Editing a minibinder against a winged helix-turn-helix protein

The target is a winged helix-turn-helix domain-containing protein from Nocardioides.

Target sequence: MIAVQDVLVDPVARRVWRAGEEIVLSRMEFDLMHALISRAGEIVSRDELMRQVWGATFYTSSKTIDVHLGWVRRKLGDDSRDPTLIRTVRGRGLRFEPGAEGSAASHG

Starting binder sequence: SKEVEKLAKEIKKEFKKLVKKLFKSGLSKKAIKKALKKFYDDALERFANLEKKLGKIVDSDPADDVFDLYMKAYERVEKKDQ

Folding the sequences together gives this model.
């Protein structure tokens, strides 16, 4: 189990909750979410996300991450104009925000 | 949603026709990959625009199915002898 802020992820069951309510993600949305939350507090470049989630031998459109990020944010209720969960760090990548403590994921 | 599923079906039909055309074309691997990438990029935009038009949270599983077809075509190109 990974817990960051009020988000809880079970990577084995592939289930996610926000503030106690289960959020249904598609397969690719879950993989993107899992890649970010498992490295909470770190800036992950879009190139690194493509390699981690879609594989080094795979080539996709530049829109892949941005479209899926938008869907994940909406399903989590994370306002893209002022996000508190997944933040875009302009020119660098994406970061799952660790919250007030600044700690990475907790133990399960 | 039924609208996302309908769009996915339309895109899958278009994609299969494109793949047939590309593999008969005599184009290089690089040119075929570029055409597949552009198609998938356009497909993602179509899904995003549909979601915006619907104004609600939608089930995006049908869009993942289009990605799986794109992956199959890309892997087929990687195995193609130039």
């Amino acid at each position: 189990m990974i817990a960051v802020q009020d988000v809880l992820v079970d990577p084995v069951a592939r289930r996610v909750w926000r503030a106690g309510e289960e959020i249904v993600l598609s397969r690719m949305e879950f993989d993107l979410m899992h890649a970010l939350i498992s490295r909470a507090g770190e800036i992950v470049s879009r190139d690194e996300l493509m390699r981690q989630v879609w594989g080094a031998t795979f080539y996709t459109s530049s829109k892949t991450i941005d479209v899926h990020l938008g869907w994940v944010r909406r399903k989590l209720g994370d306002d893209s104009r002022d996000p508190t969960l997944i933040r875009t760090v302009r020119g660098r990548g994406l970061r799952f925000e660790p919250g007030a403590e600044g700690s990475a994921a907790s133990h399960g | 949603s039924k609208e996302v599923e309908k769009l996915a079906k339309e895109i899958k039909k278009e994609f299969k026709k494109l793949v047939k055309k590309l593999f008969k074309s005599g184009l290089s691997k690089k040119a075929i990959k570029k055409a597949l990438k552009k198609f998938y990029d356009d497909a993602l935009e179509r899904f995003a625009n549909l979601e915006k038009k619907l104004g609600k949270i939608v089930d995006s599983d049908p869009a993942d199915d289009v990605f799986d077809l794109y992956m199959k075509a890309y892997e087929r190109v990687e195995k193609k002898d130039q």

All structures and binding outcomes here are computational predictions, and none has been measured.

Trial 1 makes Y40S/S60Y/Y70D in the starting binder, our first baseline. What these edits do is sharply reduce predicted binding. Originally, binder S60 hydrogen-bonds to target E29 and K75, and binder Y70 lies against target Y59 and T60. The variant cannot be placed reliably on the target, so its contacts are unknown and no single edit can be blamed.

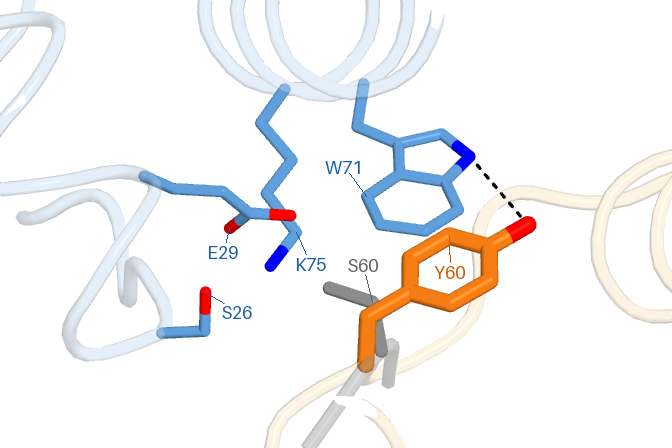
S60Y near target S26, E29, W71 and K75, with the old side chain gray, the new one orange and target residues blue. Dashes in these pictures mark polar contacts in a single prediction; the discussion ignores those that don't recur across predictions.

In trial 2, K56Y/Y70R renders the modelled binder less sticky toward the target. Binder position 56 only grazes target R74 either way. Arginine at 70 gives up the tyrosine's packing and its hydrogen bond to the target Y59 backbone, suggesting that a flexible, charged side chain suits this aromatic loop poorly. The baseline stays.

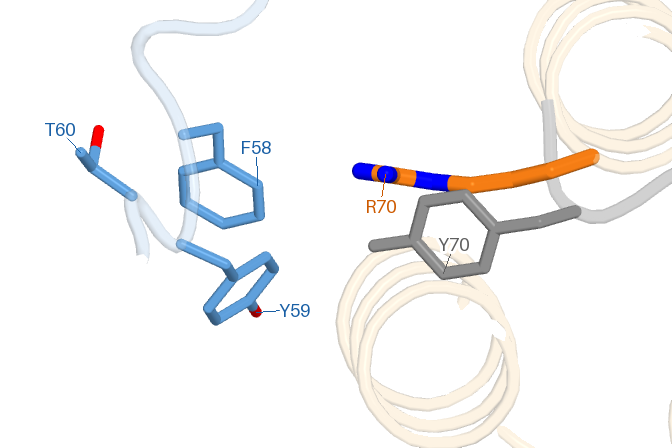
Y70R beside target F58, Y59 and T60.

Trial 3's K37Q/K53E/Y70F variant is predicted to bind about as well as the baseline, and is not kept. Binder Q37 and F70 both shift to target F58 from neighboring loop residues, while position 53 stays off the interface. Phenylalanine keeps the ring but lacks the hydroxyl, so the hydrogen bond from binder Y70 appears dispensable.

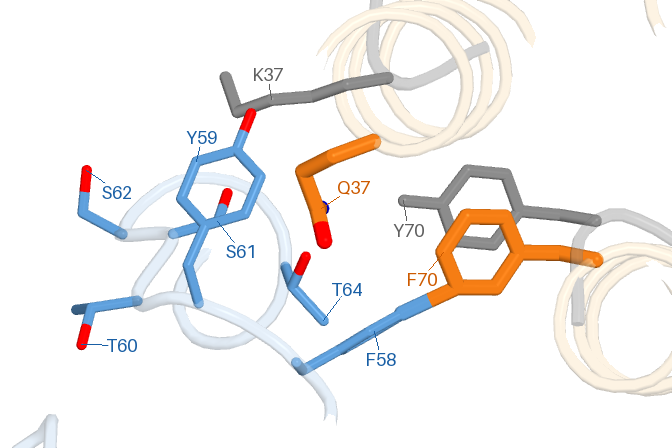
K37Q/Y70F with target F58, Y59, T60 and S61.

If K37L/D41N/L44R is made, as in trial 4, binding is expected to be far poorer. Binder L44 normally nestles against target K63, T64 and V67. Arginine meets target W71 instead, while binder L37 moves to target K63 and binder N41 hardly engages. A charge in a largely nonpolar patch may be displacing the helix. The edits are dropped.

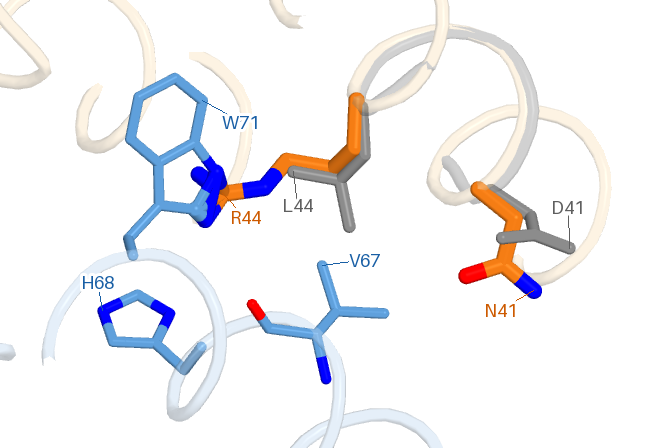
L44R and D41N near target V67, H68 and W71, with the old binder laid onto the new pose.

What D64S/Y70F does in trial 5 is greatly weaken predicted binding, so the baseline stands. Binder D64 hydrogen-bonds to target S26 and the backbone of R27 and M28, at the start of a helix, where exposed amide groups welcome a carboxylate. Serine retains only contact with target M28. Since Y70F is tolerated in trial 3, D64S is the likelier cause.

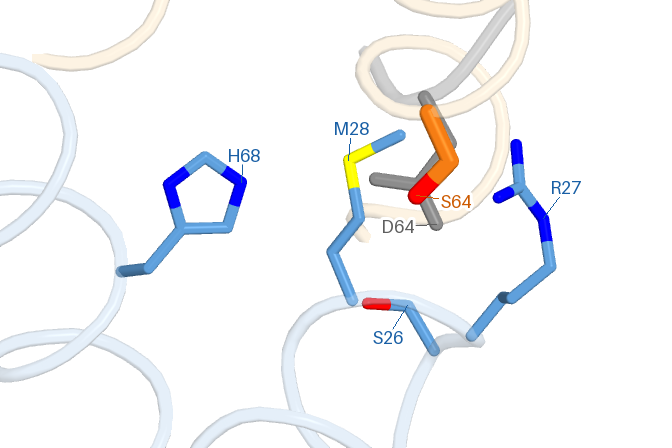
D64S with target S26, R27 and M28.

In trial 6, E45F/F67L makes the binder less sticky in the prediction, and is set aside. Binder position 45 loses its salt bridge to target K63. The smaller leucine at 67 still reaches target M28 and W54, but no longer T60. Either the lost charge pair or the reduced packing could account for the decline.

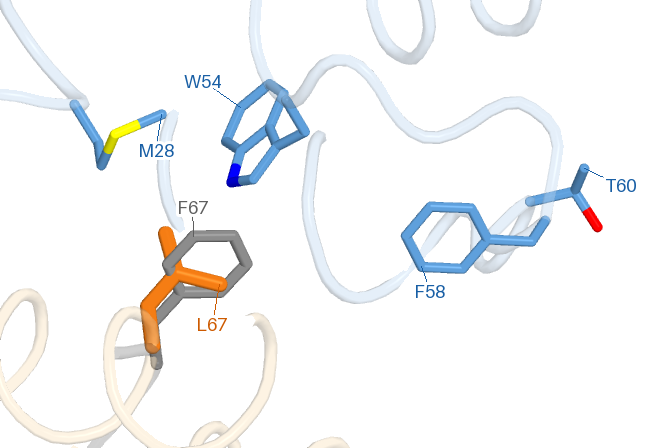
F67L among target M28, W54, F58 and T60.

Trial 7's E51D/I57F variant is a weaker predicted binder than the baseline, which stays. The shorter binder D51 keeps the salt bridge to target R74 but loses the hydrogen bond to target W71. Binder F57 rests on target K75 without also covering R74. A new backbone hydrogen bond from binder K56 to target R74 apparently cannot compensate.

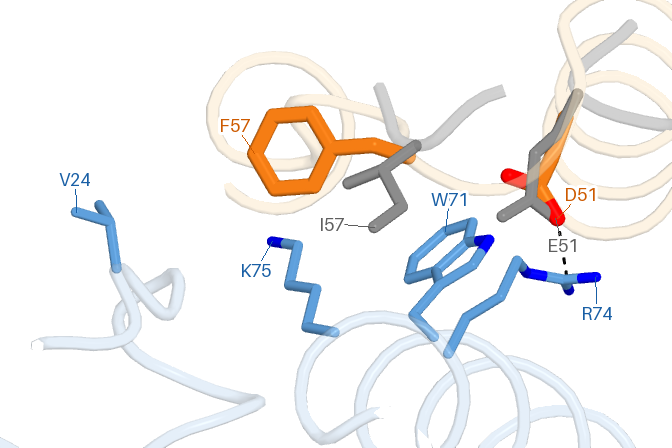
E51D/I57F beside target W71, R74 and K75.

With Y40W/A63P in trial 8, binding is expected to be poorer. Binder W40 gains a hydrogen bond to target T64, and binder P63 still meets target W71. However, binder D64 loses its bond to target S26, perhaps because the rigid proline next door shifts the start of its helix. Neither edit is kept.

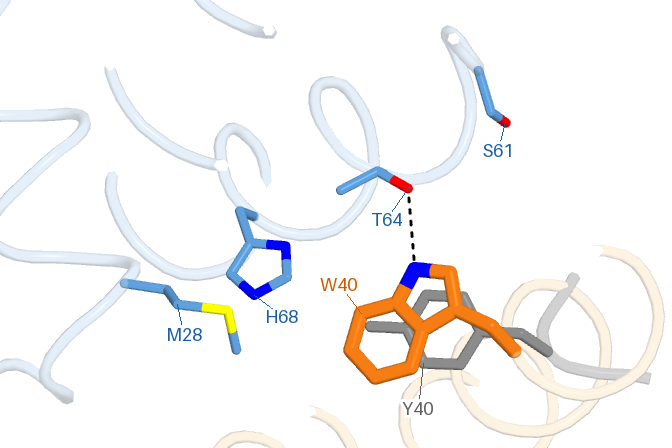
Y40W near target M28, S61, T64 and H68.

The effect of K37N/Y40F in trial 9 is to reduce computed binding, leaving the baseline in place. Binder N37 gives up the lysine's contact with target T60 and S61, and binder F40 only skims target T64. Binder Y70 also loses its bond to the target Y59 backbone, so a looser hold on that loop is a plausible cause.

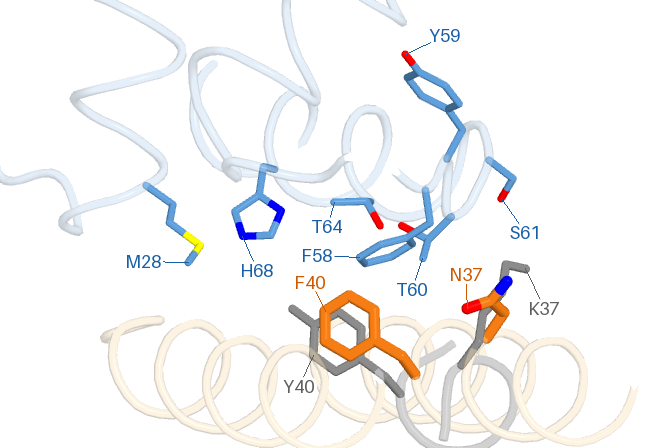
K37N/Y40F with target F58, T60, S61 and T64.

In trial 10, A48D/M71K renders the modelled binder stickier toward the target. Binder A48 scarcely reaches target W71, whereas aspartate hydrogen-bonds to it and lies against target V67. A carboxylate is a natural partner for the tryptophan's ring NH. Binder position 71 meanwhile trades target F58 for Y59, so the edits share the credit. Both enter the baseline.

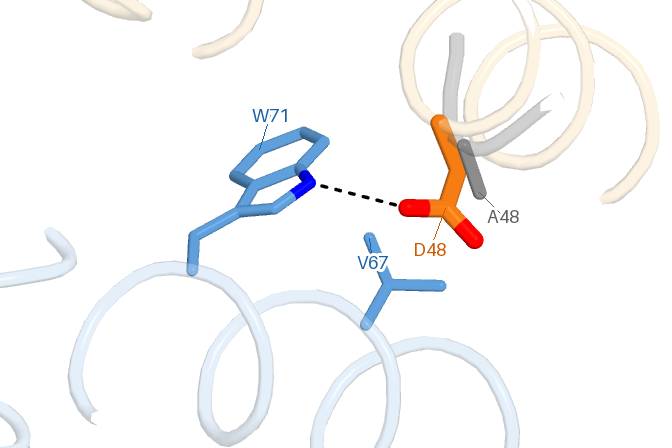
A48D beside target V67 and W71.

Trial 11's L44F/D64A variant is predicted to be a much weaker binder than this new baseline, and is discarded. Binder F44 spreads across target T64, V67, H68 and W71, but alanine at 64 abandons target S26, R27 and M28 altogether. Broader packing seemingly cannot replace those hydrogen bonds, and the larger ring may carry its own cost.

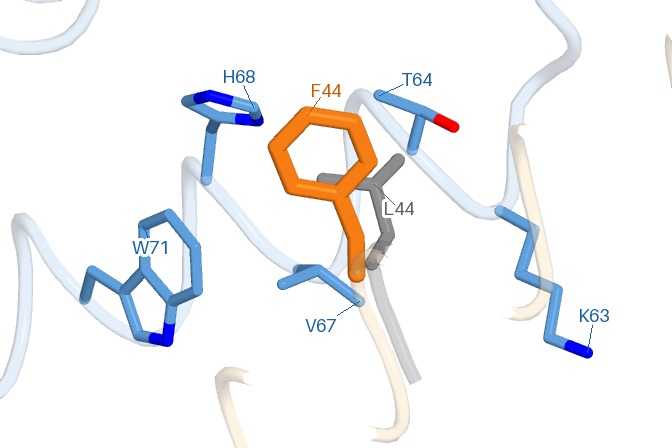
L44F among target K63, T64, V67, H68 and W71.

If L44V/F47P/K71E is made, as in trial 12, predicted binding is far poorer. Binder V44 holds only target V67, binder P47 nearly leaves target W71, and binder E71 finds no lasting partner. Proline within a helix tends to distort it, which may explain why binder D48 also loses its hydrogen bond to target W71. The baseline is unchanged.

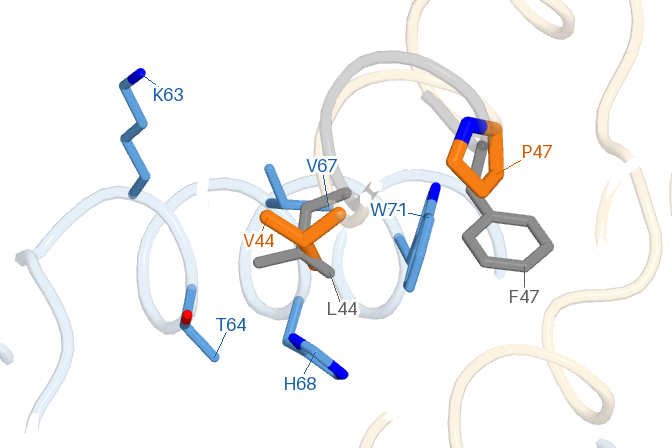
L44V and F47P near target T64, V67 and W71.

What D41E/E78L does in trial 13 is boost predicted binding, and both edits are carried forward. Binder D41 hydrogen-bonds to target S61, while the longer glutamate bonds to target T60 and the S61 backbone. Binder K37 and Y40 also settle against target T60. The extra reach plausibly helps, although binder L78, which makes no persistent contact here, could contribute indirectly.

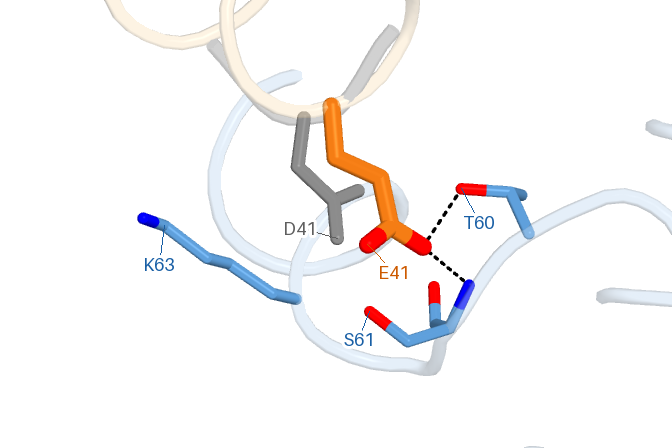
D41E with target T60, S61 and K63.

In trial 14, E51F/I57P/Y74V leaves the modelled binder about as sticky as before, and is not adopted. Binder F51 stays on target W71 and replaces the salt bridge to target R74 with a backbone hydrogen bond. Position 57 still just brushes target K75, and binder V74 keeps target Y59 but loses F58. The charge at binder position 51 thus seems optional in this background.

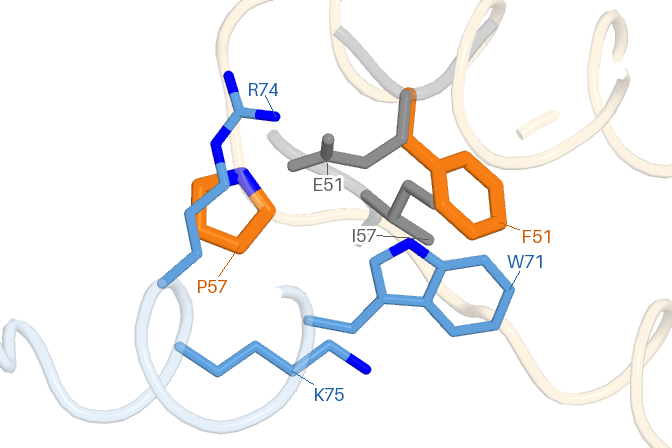
E51F and I57P beside target W71, R74 and K75.

Trial 15's K37L/E51F/Y70V variant is a stronger predicted binder than the baseline, and replaces it. Binder L37 covers target F58 and Y59 in place of T60, while binder V70 gives up target Y59 for F58. Binder Y40 and F67 also close around that ring, and Y40 hydrogen-bonds to target W54. Binder F51 lies on target W71. Better burial of these aromatics may outweigh the lost polar contacts. K37L also appears in trial 4, a reminder that a group's outcome need not apply to each member.

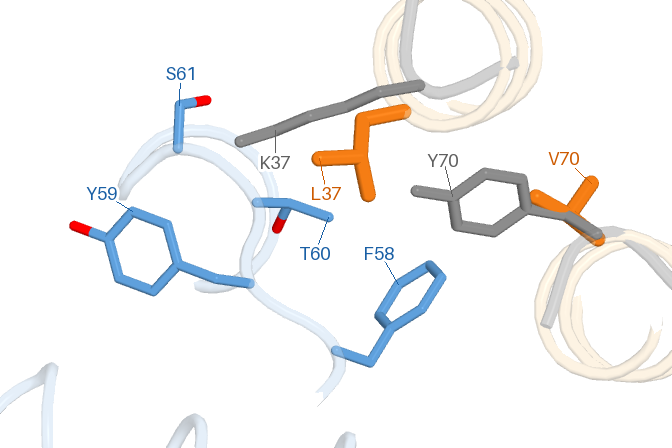
K37L and Y70V with target F58, Y59, T60 and S61.

With L44F/K71S in trial 16, binding is expected to be far poorer. Binder F44 meets target K63, T64 and V67 but loses the leucine's contacts with H68 and W71. Binder S71 loses the lysine's hydrogen bond to the target W54 backbone, and packing around target F58 thins. Excess bulk at 44 and too little reach at 71 could both matter. The baseline stays.

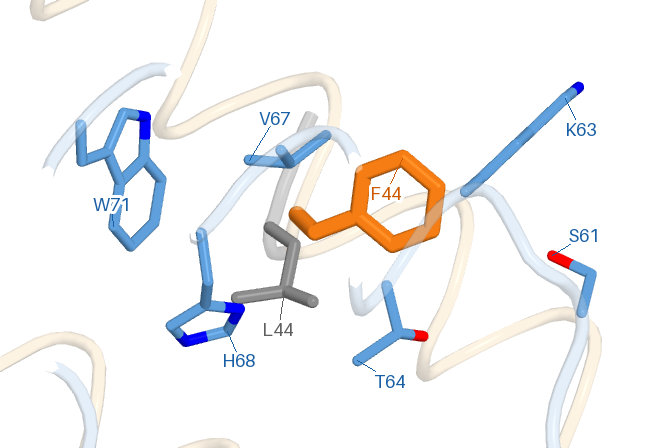
L44F near target K63, T64, V67, H68 and W71.

What L37F/F51Y does in trial 17 is leave predicted binding about where it was, so it is not kept. Binder F37 retains target Y59 but not F58, which binder K33 now touches, and binder Y51 sits on target W71 as phenylalanine does. Elsewhere, added packing seems to offset lost hydrogen bonds.

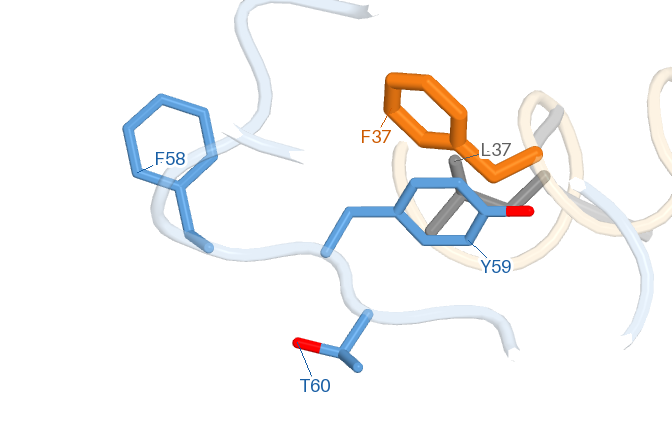
L37F beside target F58, Y59 and T60.

The best design overall comes from trial 15. It carries K37L/D41E/A48D/E51F/Y70V/M71K/E78L and is predicted to bind far better than the start, with a confidently modelled interface.

Final binder sequence: SKEVEKLAKEIKKEFKKLVKKLFKSGLSKKAIKKALLKFYEDALERFDNLFKKLGKIVDSDPADDVFDLVKKAYERVLKKDQ

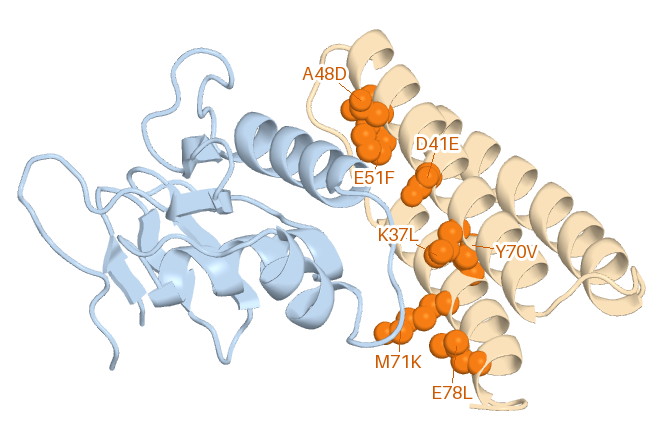
The whole final complex, with the target pale blue, the binder pale orange and side chains that differ from the start as orange spheres.

The predictions favor a binder that pairs a polar anchor with cover for the target's aromatic residues. The anchor is binder D64, bonded to target S26 and the R27 and M28 backbone. Nearby, binder D68 pairs with target R27, and the small, polar binder S60 bonds to target E29 and K75. Around target W71, the favored binder has leucine at 44, aromatic rings at 47 and 51, and a hydrogen-bonding aspartate at 48.

Around target F58, the predictions favor nonpolar side chains at binder positions 37, 67 and 70, supported by Y40 and a long lysine at 71, with glutamate at 41 reaching target S61. They disfavor designs that remove the carboxylate at binder position 64, replace leucine at 44, put a charge at 70, or introduce proline at helical positions 47 or 63. Because every trial combines edits, these preferences are inferences, best supported where they recur, at positions 44 and 64.